# Substitutions in a minibinder against a PsbP C-terminal domain-containing protein

The target is a PsbP C-terminal domain-containing protein from a Myxococcales bacterium, possibly a single domain of it: MFRPQHLLAPIALVATLSACAHTATVGAFAVDVPKGWEHEAEDADSLGVGTKHAEWTFMLMAFTDAEIEVDKSLDAVGREAAAELTKDDGDAEGSEGDDVSMEFDDPKEWSSAGGLRGVVMDGRMGDAQLSVQLKLMIVVSGSNYLLAFGFRSPDAGPKHDAAMQAMLDSIRLATP

The starting design is a 63-residue minibinder: MRRFRRRFRRRFRLGGRRFEIVVDLVPYPSGFSFEVERDGDTVRVTLYFGPYPFRFTFEYIER

Here is the predicted structure of the unmutated complex.
């Protein structure tokens, strides 16, 4: 007969702690994927995450600055990206997507507990029949950029929103 | 009356890079799929998520 103490307490605790192995690396950054969320990484610089029924989905992309943008504020980085994403450029609008809008609220400053800084913009995309809420986050550390682009369905609830926010708040520089 | 036309494009710059977002309608079952394709210096990142029939494709040039 095998001793109960071997199987009951230590194994259960180890199994619970193993569930915390949801930390992903995206380029120079690390992020904690919520429990029960699915995640896919095709390479070291990108990550897809989402809930089983797409209440929230995100793509995260890391890259280095092709030009060093010294002295540009995070607010300016956010406002410029949002303005361009909102802009109707005219080339394809007369034939495709002419009823669709993409709009963003003013940037909000974000920081991690460890002092990493970024900008977050809430937005929306769609038309009268079909819409999604957007979340665009840009984190800058030296020449390293993280772009996180999220999509929220109307079926998302407070539990999904809380898990999503905890994931974004977990973003940090990866340890070597 | 229509939901989307088949394709919607936007362009933006970040970190000196030019990005293009393409959104189109592609039926997809419940769940999501995530793909990265590299073609020379071009990187293309695609997200599918159902049951919403959107496909988001980000494209940019990596030096």
């Amino acid at each position: 007969m095998f001793r109960p103490q071997h199987l009951l307490a230590p194994i259960a605790l180890v199994a619970t702690l193993s569930a915390c192995a949801h930390t992903a690396t995206v380029g120079a950054f690390a992020v904690d994927v919520p429990k029960g969320w699915e995640h896919e990484a095709e390479d070291a610089d990108s990550l897809g995450v989402g809930t089983k029924h797409a209440e929230w989905t995100f793509m995260l992309m890391a890259f280095t600055d092709a030009e060093i943008e010294v002295d540009k504020s995070l607010d300016a980085v956010g406002r410029e990206a949002a303005a361009e994403l909102t802009k109707d450029d005219g080339d394809a609008e007369g034939s495709e997507g002419d009823d669709v809008s993409m709009e963003f609220d003013d940037p909000k400053e974000w920081s991690s507990a460890g002092g990493l800084r970024g900008v977050v913009m809430d937005g929306r995309m769609g038309d009268a029949q079909l819409s999604v809420q957007l979340k665009l986050m840009i984190v800058v550390s030296g020449s390293n950029y993280l772009l996180a682009f999220g999509f929220r369905s109307p079926d998302a609830g407070p539990k999904h929103d809380a898990a999503m926010q905890a994931m974004l708040d977990s973003i940090r520089l990866a340890t070597p | 009356m229509r939901r989307f036309r088949r394709r919607f494009r936007r362009r933006f710059r970040l970190g000196g890079r030019r990005f293009e977002i393409v959104v189109d309608l592609v039926p997809y079952p419940s769940g999501f799929s995530f793909e990265v394709e590299r073609d020379g210096d071009t990187v293309r990142v695609t997200l599918y998520f159902g049951p919403y029939p959107f496909r988001f494709t980000f494209e940019y040039i990596e030096r």

The site spans target strands bearing M59, M61, F63, L147, F149 and F151, a helix bearing E84 and L85, and loops rich in acidic residues. The binder meets it with five strands and their loops. All structures and changes in binding described here are computed predictions, not measurements. Each mutant is compared with the baseline, the best design up to that point.

## F12->W and L14->I

Together, F12->W and L14->I are predicted to strengthen binding. Both lie in the binder's first strand. F12 rests on target E84 and L85, and the larger tryptophan also reaches A81, L136, L147 and F149. I14 keeps leucine's contact with target Y145 and trades F63 and I138 for L147. Added nonpolar burial may outweigh the loss of binder R11's salt bridge to target D89, though neither substitution can be credited alone. This mutant becomes the baseline.

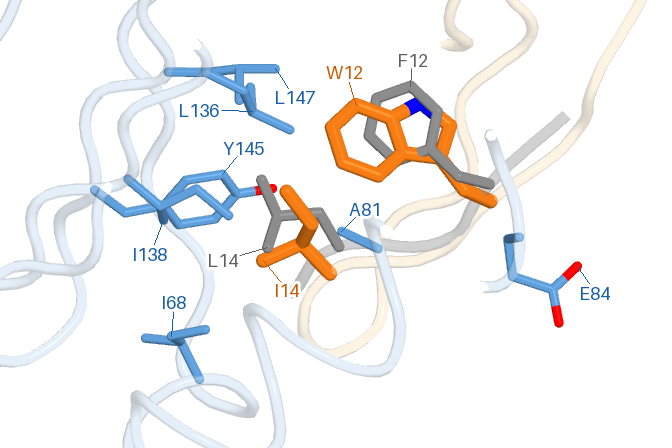
F12->W and L14->I near target A81, E84, Y145 and L147, with old side chains gray, new ones orange and target residues blue. Throughout, dashed lines are the polar contacts of just the one model drawn; some don't hold up in repeat predictions, and the text doesn't count them.

## G15->K and F49->D

Combining G15->K with F49->D is predicted to be very harmful, leaving no reliable pose. Binder G15, in a loop, only grazes target D65, E67 and I68, whereas F49, in the fourth strand, packs against target T57 and F151. Aspartate would put a charge on that largely nonpolar patch, and the loop may also need glycine's flexibility. The baseline stands.

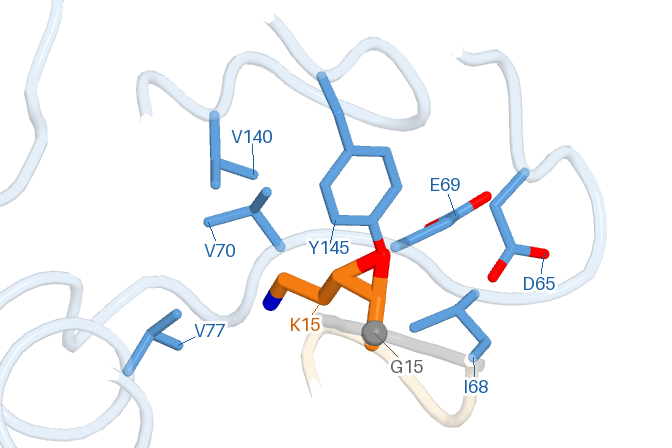
G15->K beside target D65, I68 and E69.

## R7->L and F34->R

The R7->L, F34->R mutant is a far poorer predicted binder, with no dependable placement on the target. The binder's loop residue R7 lies along target D98, D99 and V100, an acidic stretch less suited to leucine. F34, in the third strand, covers target E40, S46, L47, G48 and M59, where arginine would probably replace a flat ring badly. Neither change is kept.

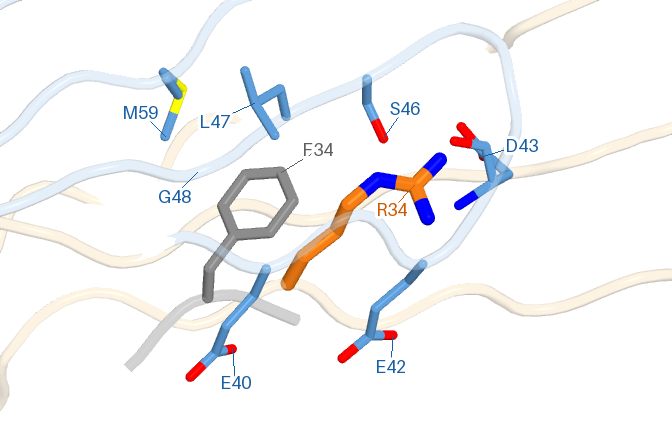
F34->R near target E40, S46, G48 and M59, with the mutant laid onto the earlier design's pose.

## R6->Q and V45->A

With R6->Q and V45->A, the modelled interface deteriorates so far that the pose is uncertain. Glutamine gives up a salt bridge from binder loop residue R6 to target E93. Alanine shortens a fourth-strand side chain that touches target M59 and M61, perhaps leaving a cavity. The pair is rejected.

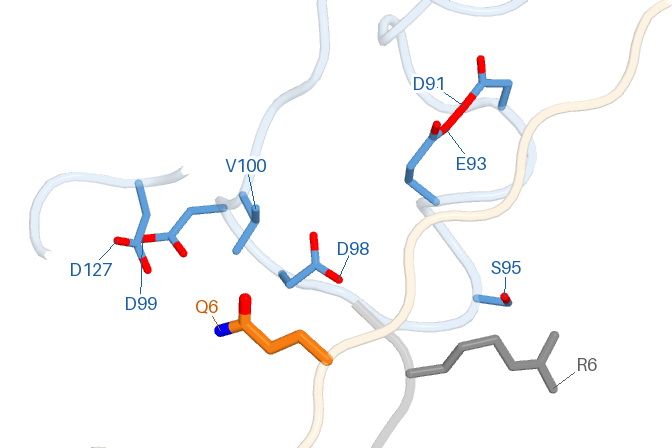
R6->Q near target D91, E93 and D98.

## F32->K and F56->V

F32->K with F56->V is predicted to weaken binding severely, and no convincing complex forms. Binder F32, in the third strand, spreads over target E38, E40, G48, V49, G50 and T57. Glycines leave backbone exposed, which a ring can cover better than lysine. F56, in the fifth strand, contacts target M59, F149 and F151. This mutant cannot separate the two effects and is dropped.

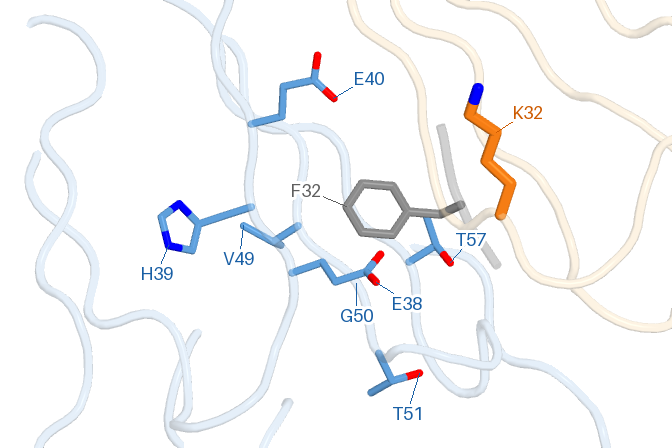
F32->K near target E38, V49, G50 and T57.

## I14->T and F54->Y

Pairing I14->T with F54->Y gives a much poorer predicted binder whose position is unresolved. Binder I14 packs against target Y145 and L147, and fifth-strand F54 against target M125, G126, L130 and V132. Each substitution brings a hydroxyl into mostly nonpolar surroundings, where it may lose water without finding a partner. The baseline is retained.

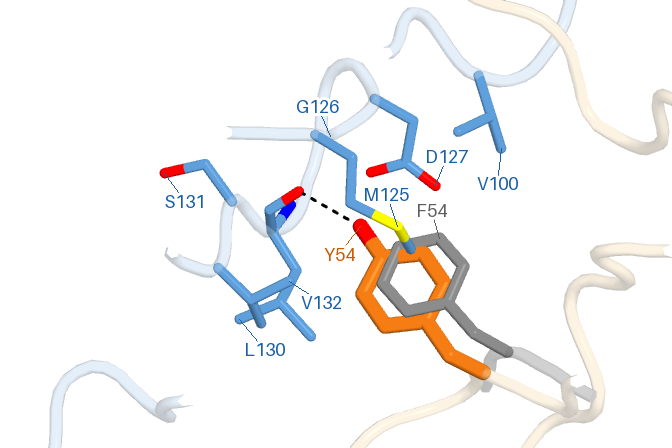
F54->Y among target M125, G126, L130 and V132.

## S30->T and L47->D

S30->T and L47->D are jointly predicted to be very harmful, yielding no trustworthy pose. Binder S30, in a loop, hardly meets target K52 and H53. L47, in the fourth strand, sits on target T57, M59 and F151. Burying a carboxylate there is a likelier cause than adding a methyl at the edge. Both are discarded.

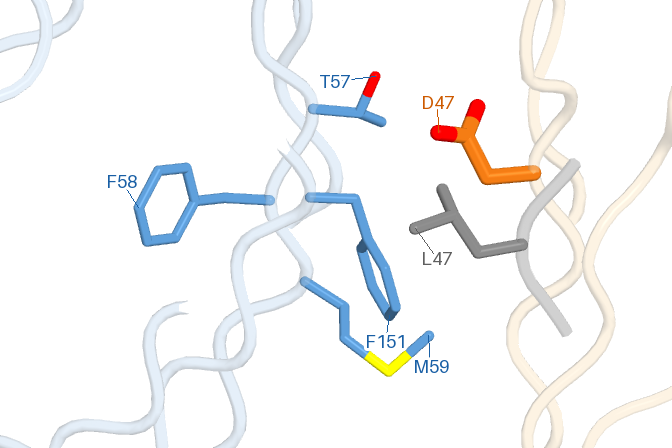
L47->D against target T57, M59 and F151, with the mutant laid onto the earlier design's pose.

## V36->Y

On its own, V36->Y is predicted to weaken binding drastically, leaving the binding mode undefined. Binder V36, in the third strand, packs on target E42 and hydrogen-bonds to it through the backbone. A bulky ring may disrupt that close approach, so valine stays.

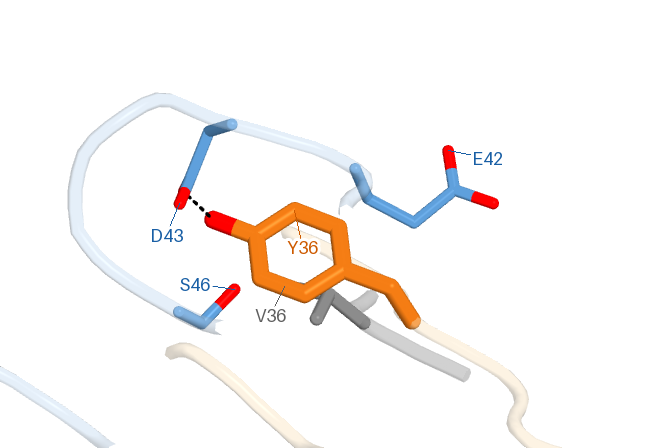
V36->Y beside target E42, D43 and S46.

## F56->L and F58->L

The modelled interface deteriorates with F56->L and F58->L, both in the binder's fifth strand. L56 still touches target M59, F149 and F151, while L58 keeps M61 and exchanges L147 for M59. Elsewhere, binder W12 loses target F149, but binder I14 gains F63 and I138. These mixed shifts do not clearly explain the decline. The baseline is unchanged.

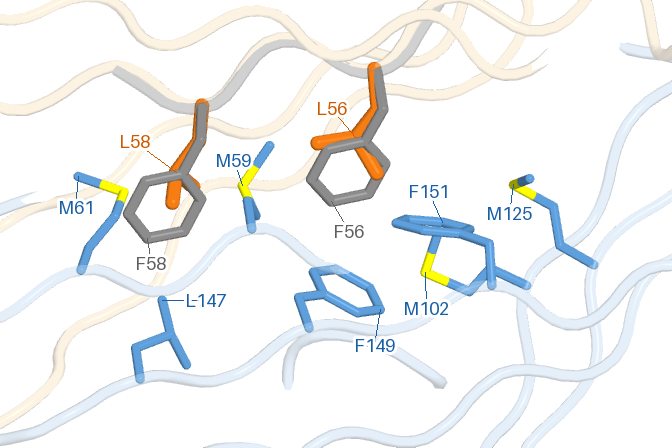
F56->L and F58->L near target M59, M61, F149 and F151.

## F58->Y

F58->Y makes a far poorer predicted binder, without a credible pose. Binder F58 lies against target M61 and L147. Tyrosine adds only a hydroxyl, suggesting that this nonpolar spot lacks either room or a hydrogen-bond partner for it. The substitution is not adopted.

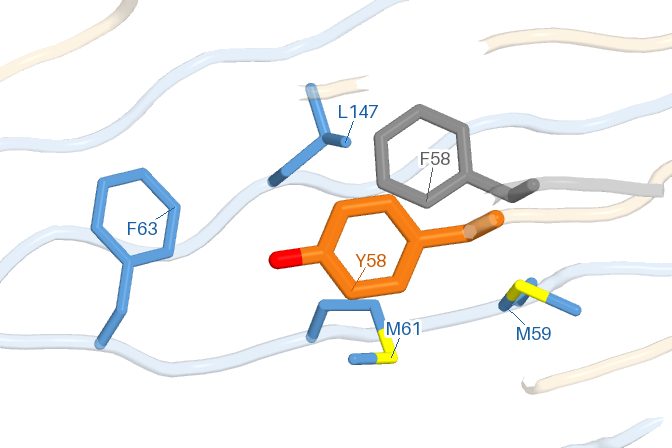
F58->Y near target M61, F63 and L147.

## Y60->E

Y60->E is predicted to be very harmful, and the binder can no longer be placed with confidence. Y60, in its fifth strand, packs against target F63. Glutamate removes that aromatic contact and adds negative charge near an acidic target, either of which could be costly. Tyrosine remains.

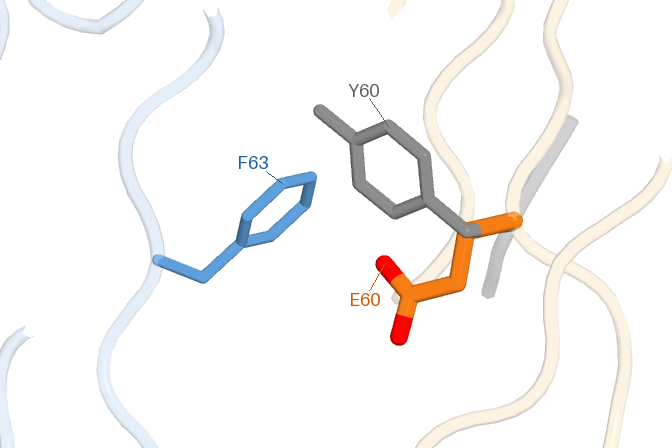
Y60->E beside target F63.

## F56->V

F56->V alone is predicted to strengthen binding. Valine keeps target M59 and F151 but releases F149, while binder F58 gains target M59 and F149 and binder V23 gains target V100. A small, beta-branched residue suits a strand and may let its neighbors settle closer. The result also implicates F32->K in the earlier pairing. This mutant is the new baseline.

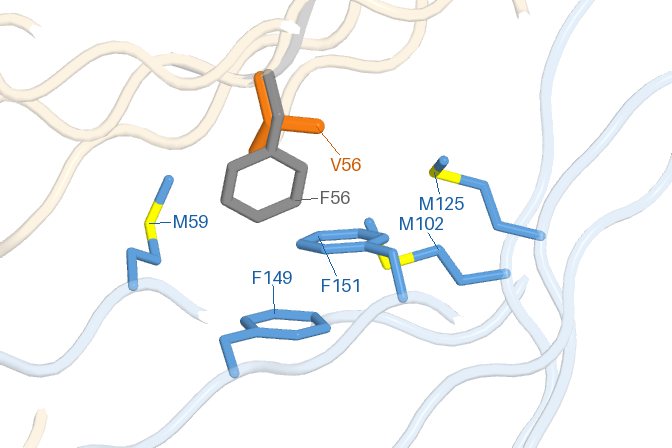
F56->V near target M59, F149 and F151.

## W12->F and F58->L

The modelled interface improves with W12->F and F58->L. Back as phenylalanine, binder residue 12 touches only target E84 and L85, giving up wider packing and a hydrogen bond to the A81 backbone. L58 retains target M59 and M61 but leaves L147 and F149. Meanwhile binder I21 reaches target F149, I14 reaches F63, and R13 forms a salt bridge with E84.

Repacking may offset the smaller side chains, though their contributions cannot be separated. L58 fared worse alongside L56 and W12, so its value may depend on context. Both substitutions enter the baseline.

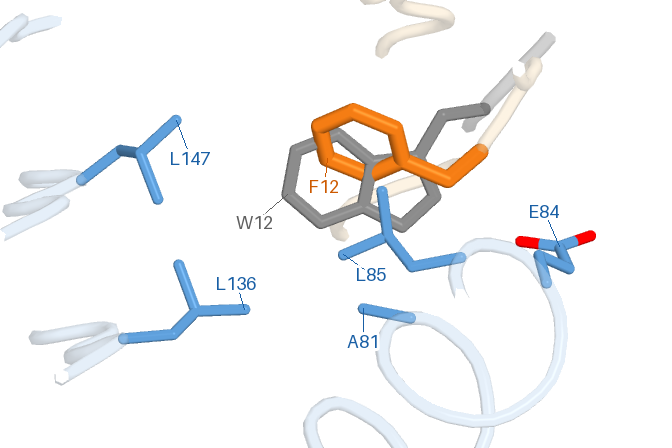
W12->F near target A81, E84 and L85.

## R6->Q and R38->K

R6->Q with R38->K is predicted to be harmless, leaving binding about the same. Binder Q6 loses the salt bridges R6 now makes to target D91 and D98, while third-strand K38 preserves the one to target D43. R6 thus seems dispensable, which points toward V45->A in the earlier pairing, although the baseline differed. With no gain, the mutant is set aside.

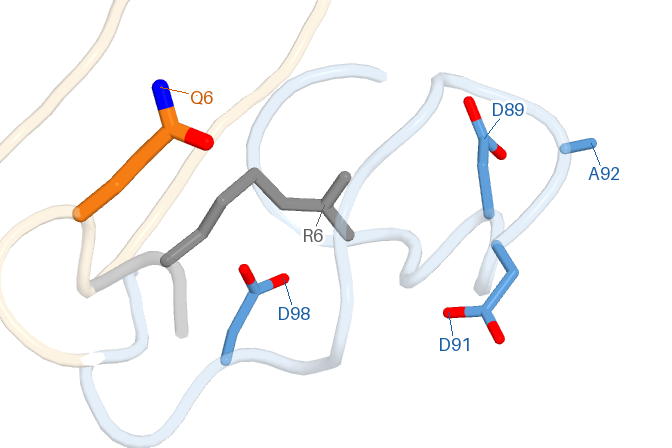
R6->Q near target D89, D91 and D98.

## F12->A and R17->M

F12->A and R17->M together are predicted to weaken binding greatly. Binder A12 touches target L85 but no longer E84, and binder R13's salt bridge to E84 disappears. M17, in the second strand, still packs on target F63 but lacks arginine's hydrogen bond to the T64 backbone. Either loss could matter, and neither substitution is kept.

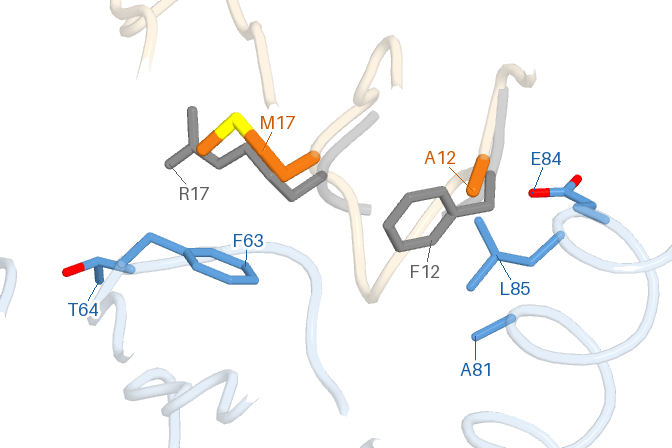
F12->A and R17->M near target F63, T64, E84 and L85.

## Y52->H

The Y52->H mutant is a much poorer predicted binder. Y52, in a binder loop, only brushes target L130, whereas histidine hydrogen-bonds to target S153 and packs on S153 and P154. Binder F54 loses target G126, but the contacts do not account for so large a decline. The baseline holds.

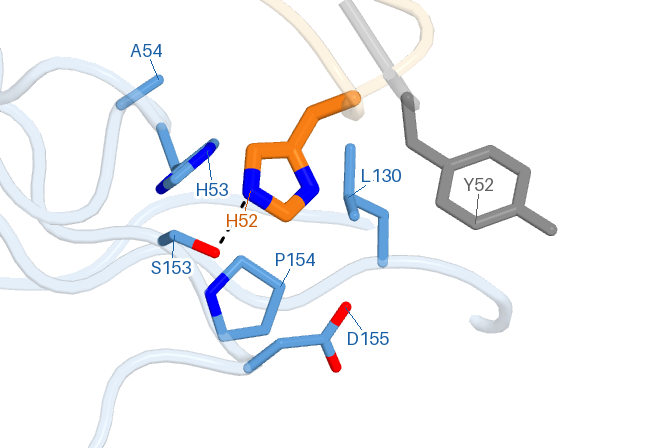
Y52->H near target L130, S153 and P154.

## R6->K and E62->Y

R6->K with E62->Y is predicted to be harmful. Neither new loop residue holds a steady contact with the target. The binder loses R6's salt bridges to target D91 and D98, but also E62's presumably repulsive approach to target D45. Since Q6 was tolerated without those bridges, the contacts leave the decline unexplained. The pair is not carried forward.

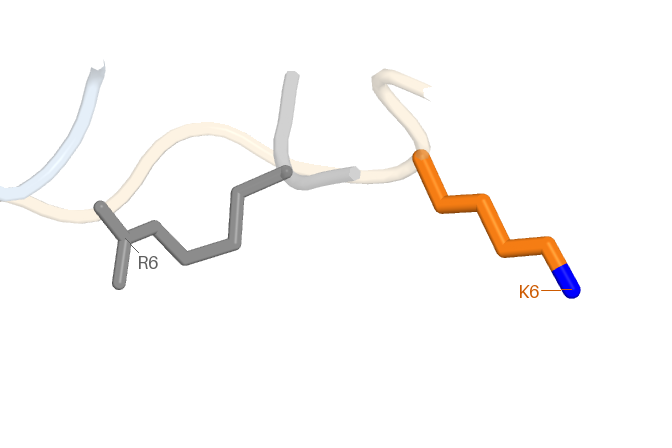
R6->K, with the old binder laid onto the new pose and no target residue close enough to draw.

## R6->V and I14->N

Under R6->V and I14->N, the modelled interface deteriorates sharply and no clear pose emerges. Valine cannot pair with the target aspartates near binder position 6. The likelier cause is asparagine, a polar amide replacing the binder isoleucine nestled among target F63, I138, Y145 and L147. The baseline is kept.

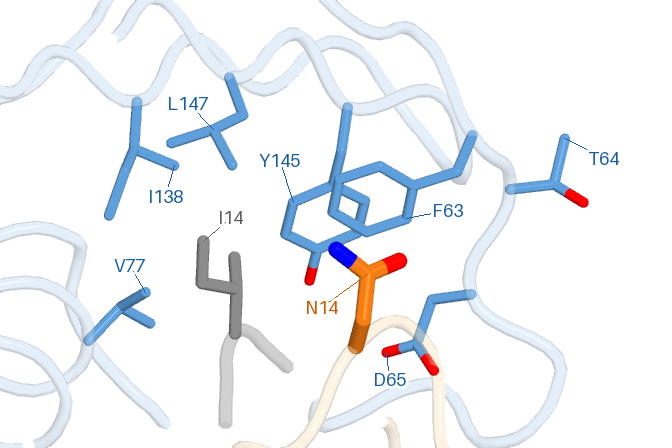
I14->N among target F63, I138, Y145 and L147, with the mutant laid onto the earlier design's pose.

## R6->N and I21->M

R6->N and I21->M leave predicted binding essentially unchanged. Binder N6 gives up the salt bridges and merely skims target V100. In the second strand, the longer M21 keeps target F149 and adds L85 and M102. The changes may each be neutral or may cancel, and the baseline stays.

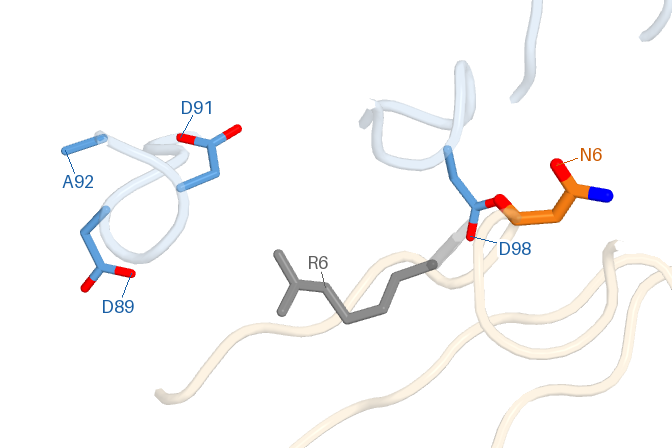
R6->N near target D89, D91 and D98.

## What this target wants from a binder

The best design carries L14->I, F56->V and F58->L, and is a far better predicted binder than the start: MRRFRRRFRRRFRIGGRRFEIVVDLVPYPSGFSFEVERDGDTVRVTLYFGPYPFRVTLEYIER

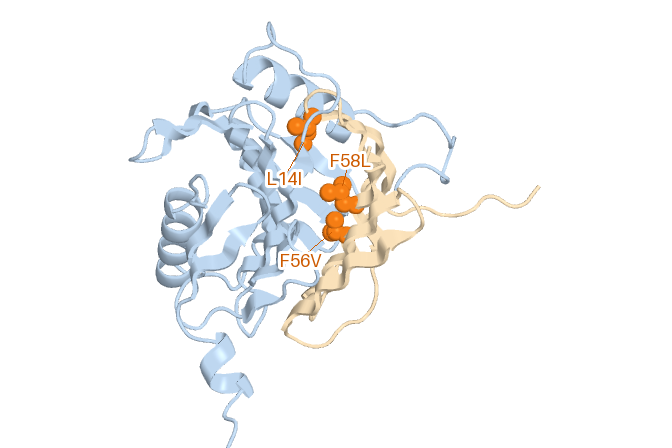
The whole final complex, with the target pale blue, the binder pale orange and side chains that differ from the start as orange spheres.

The predictions favor a continuous nonpolar face over the target's strands. Binder V45, L47, V56 and L58 surround target M59, binder I14 fits among target F63, I138, Y145 and L147, and binder I21 meets target F149. Aliphatic side chains suit these positions, and at 56 valine outperforms phenylalanine.

Around this center, the models favor aromatic rings at binder positions 12, 32, 34, 49 and 54, though that evidence comes from paired substitutions. Single substitutions support keeping the binder's compact V36 and its tyrosines at 52 and 60. At the rim, binder R13, R17 and R38 offer polar contacts to target E84, T64 and D43, with lysine tolerated at 38, while R6 appears replaceable by glutamine or asparagine.

The predictions disfavor charges or polar groups in the nonpolar face, tyrosine at binder position 58, a bulky ring at 36, and probably alanine at 12 or 45. They reward the fit of neighboring side chains more consistently than size or added contacts.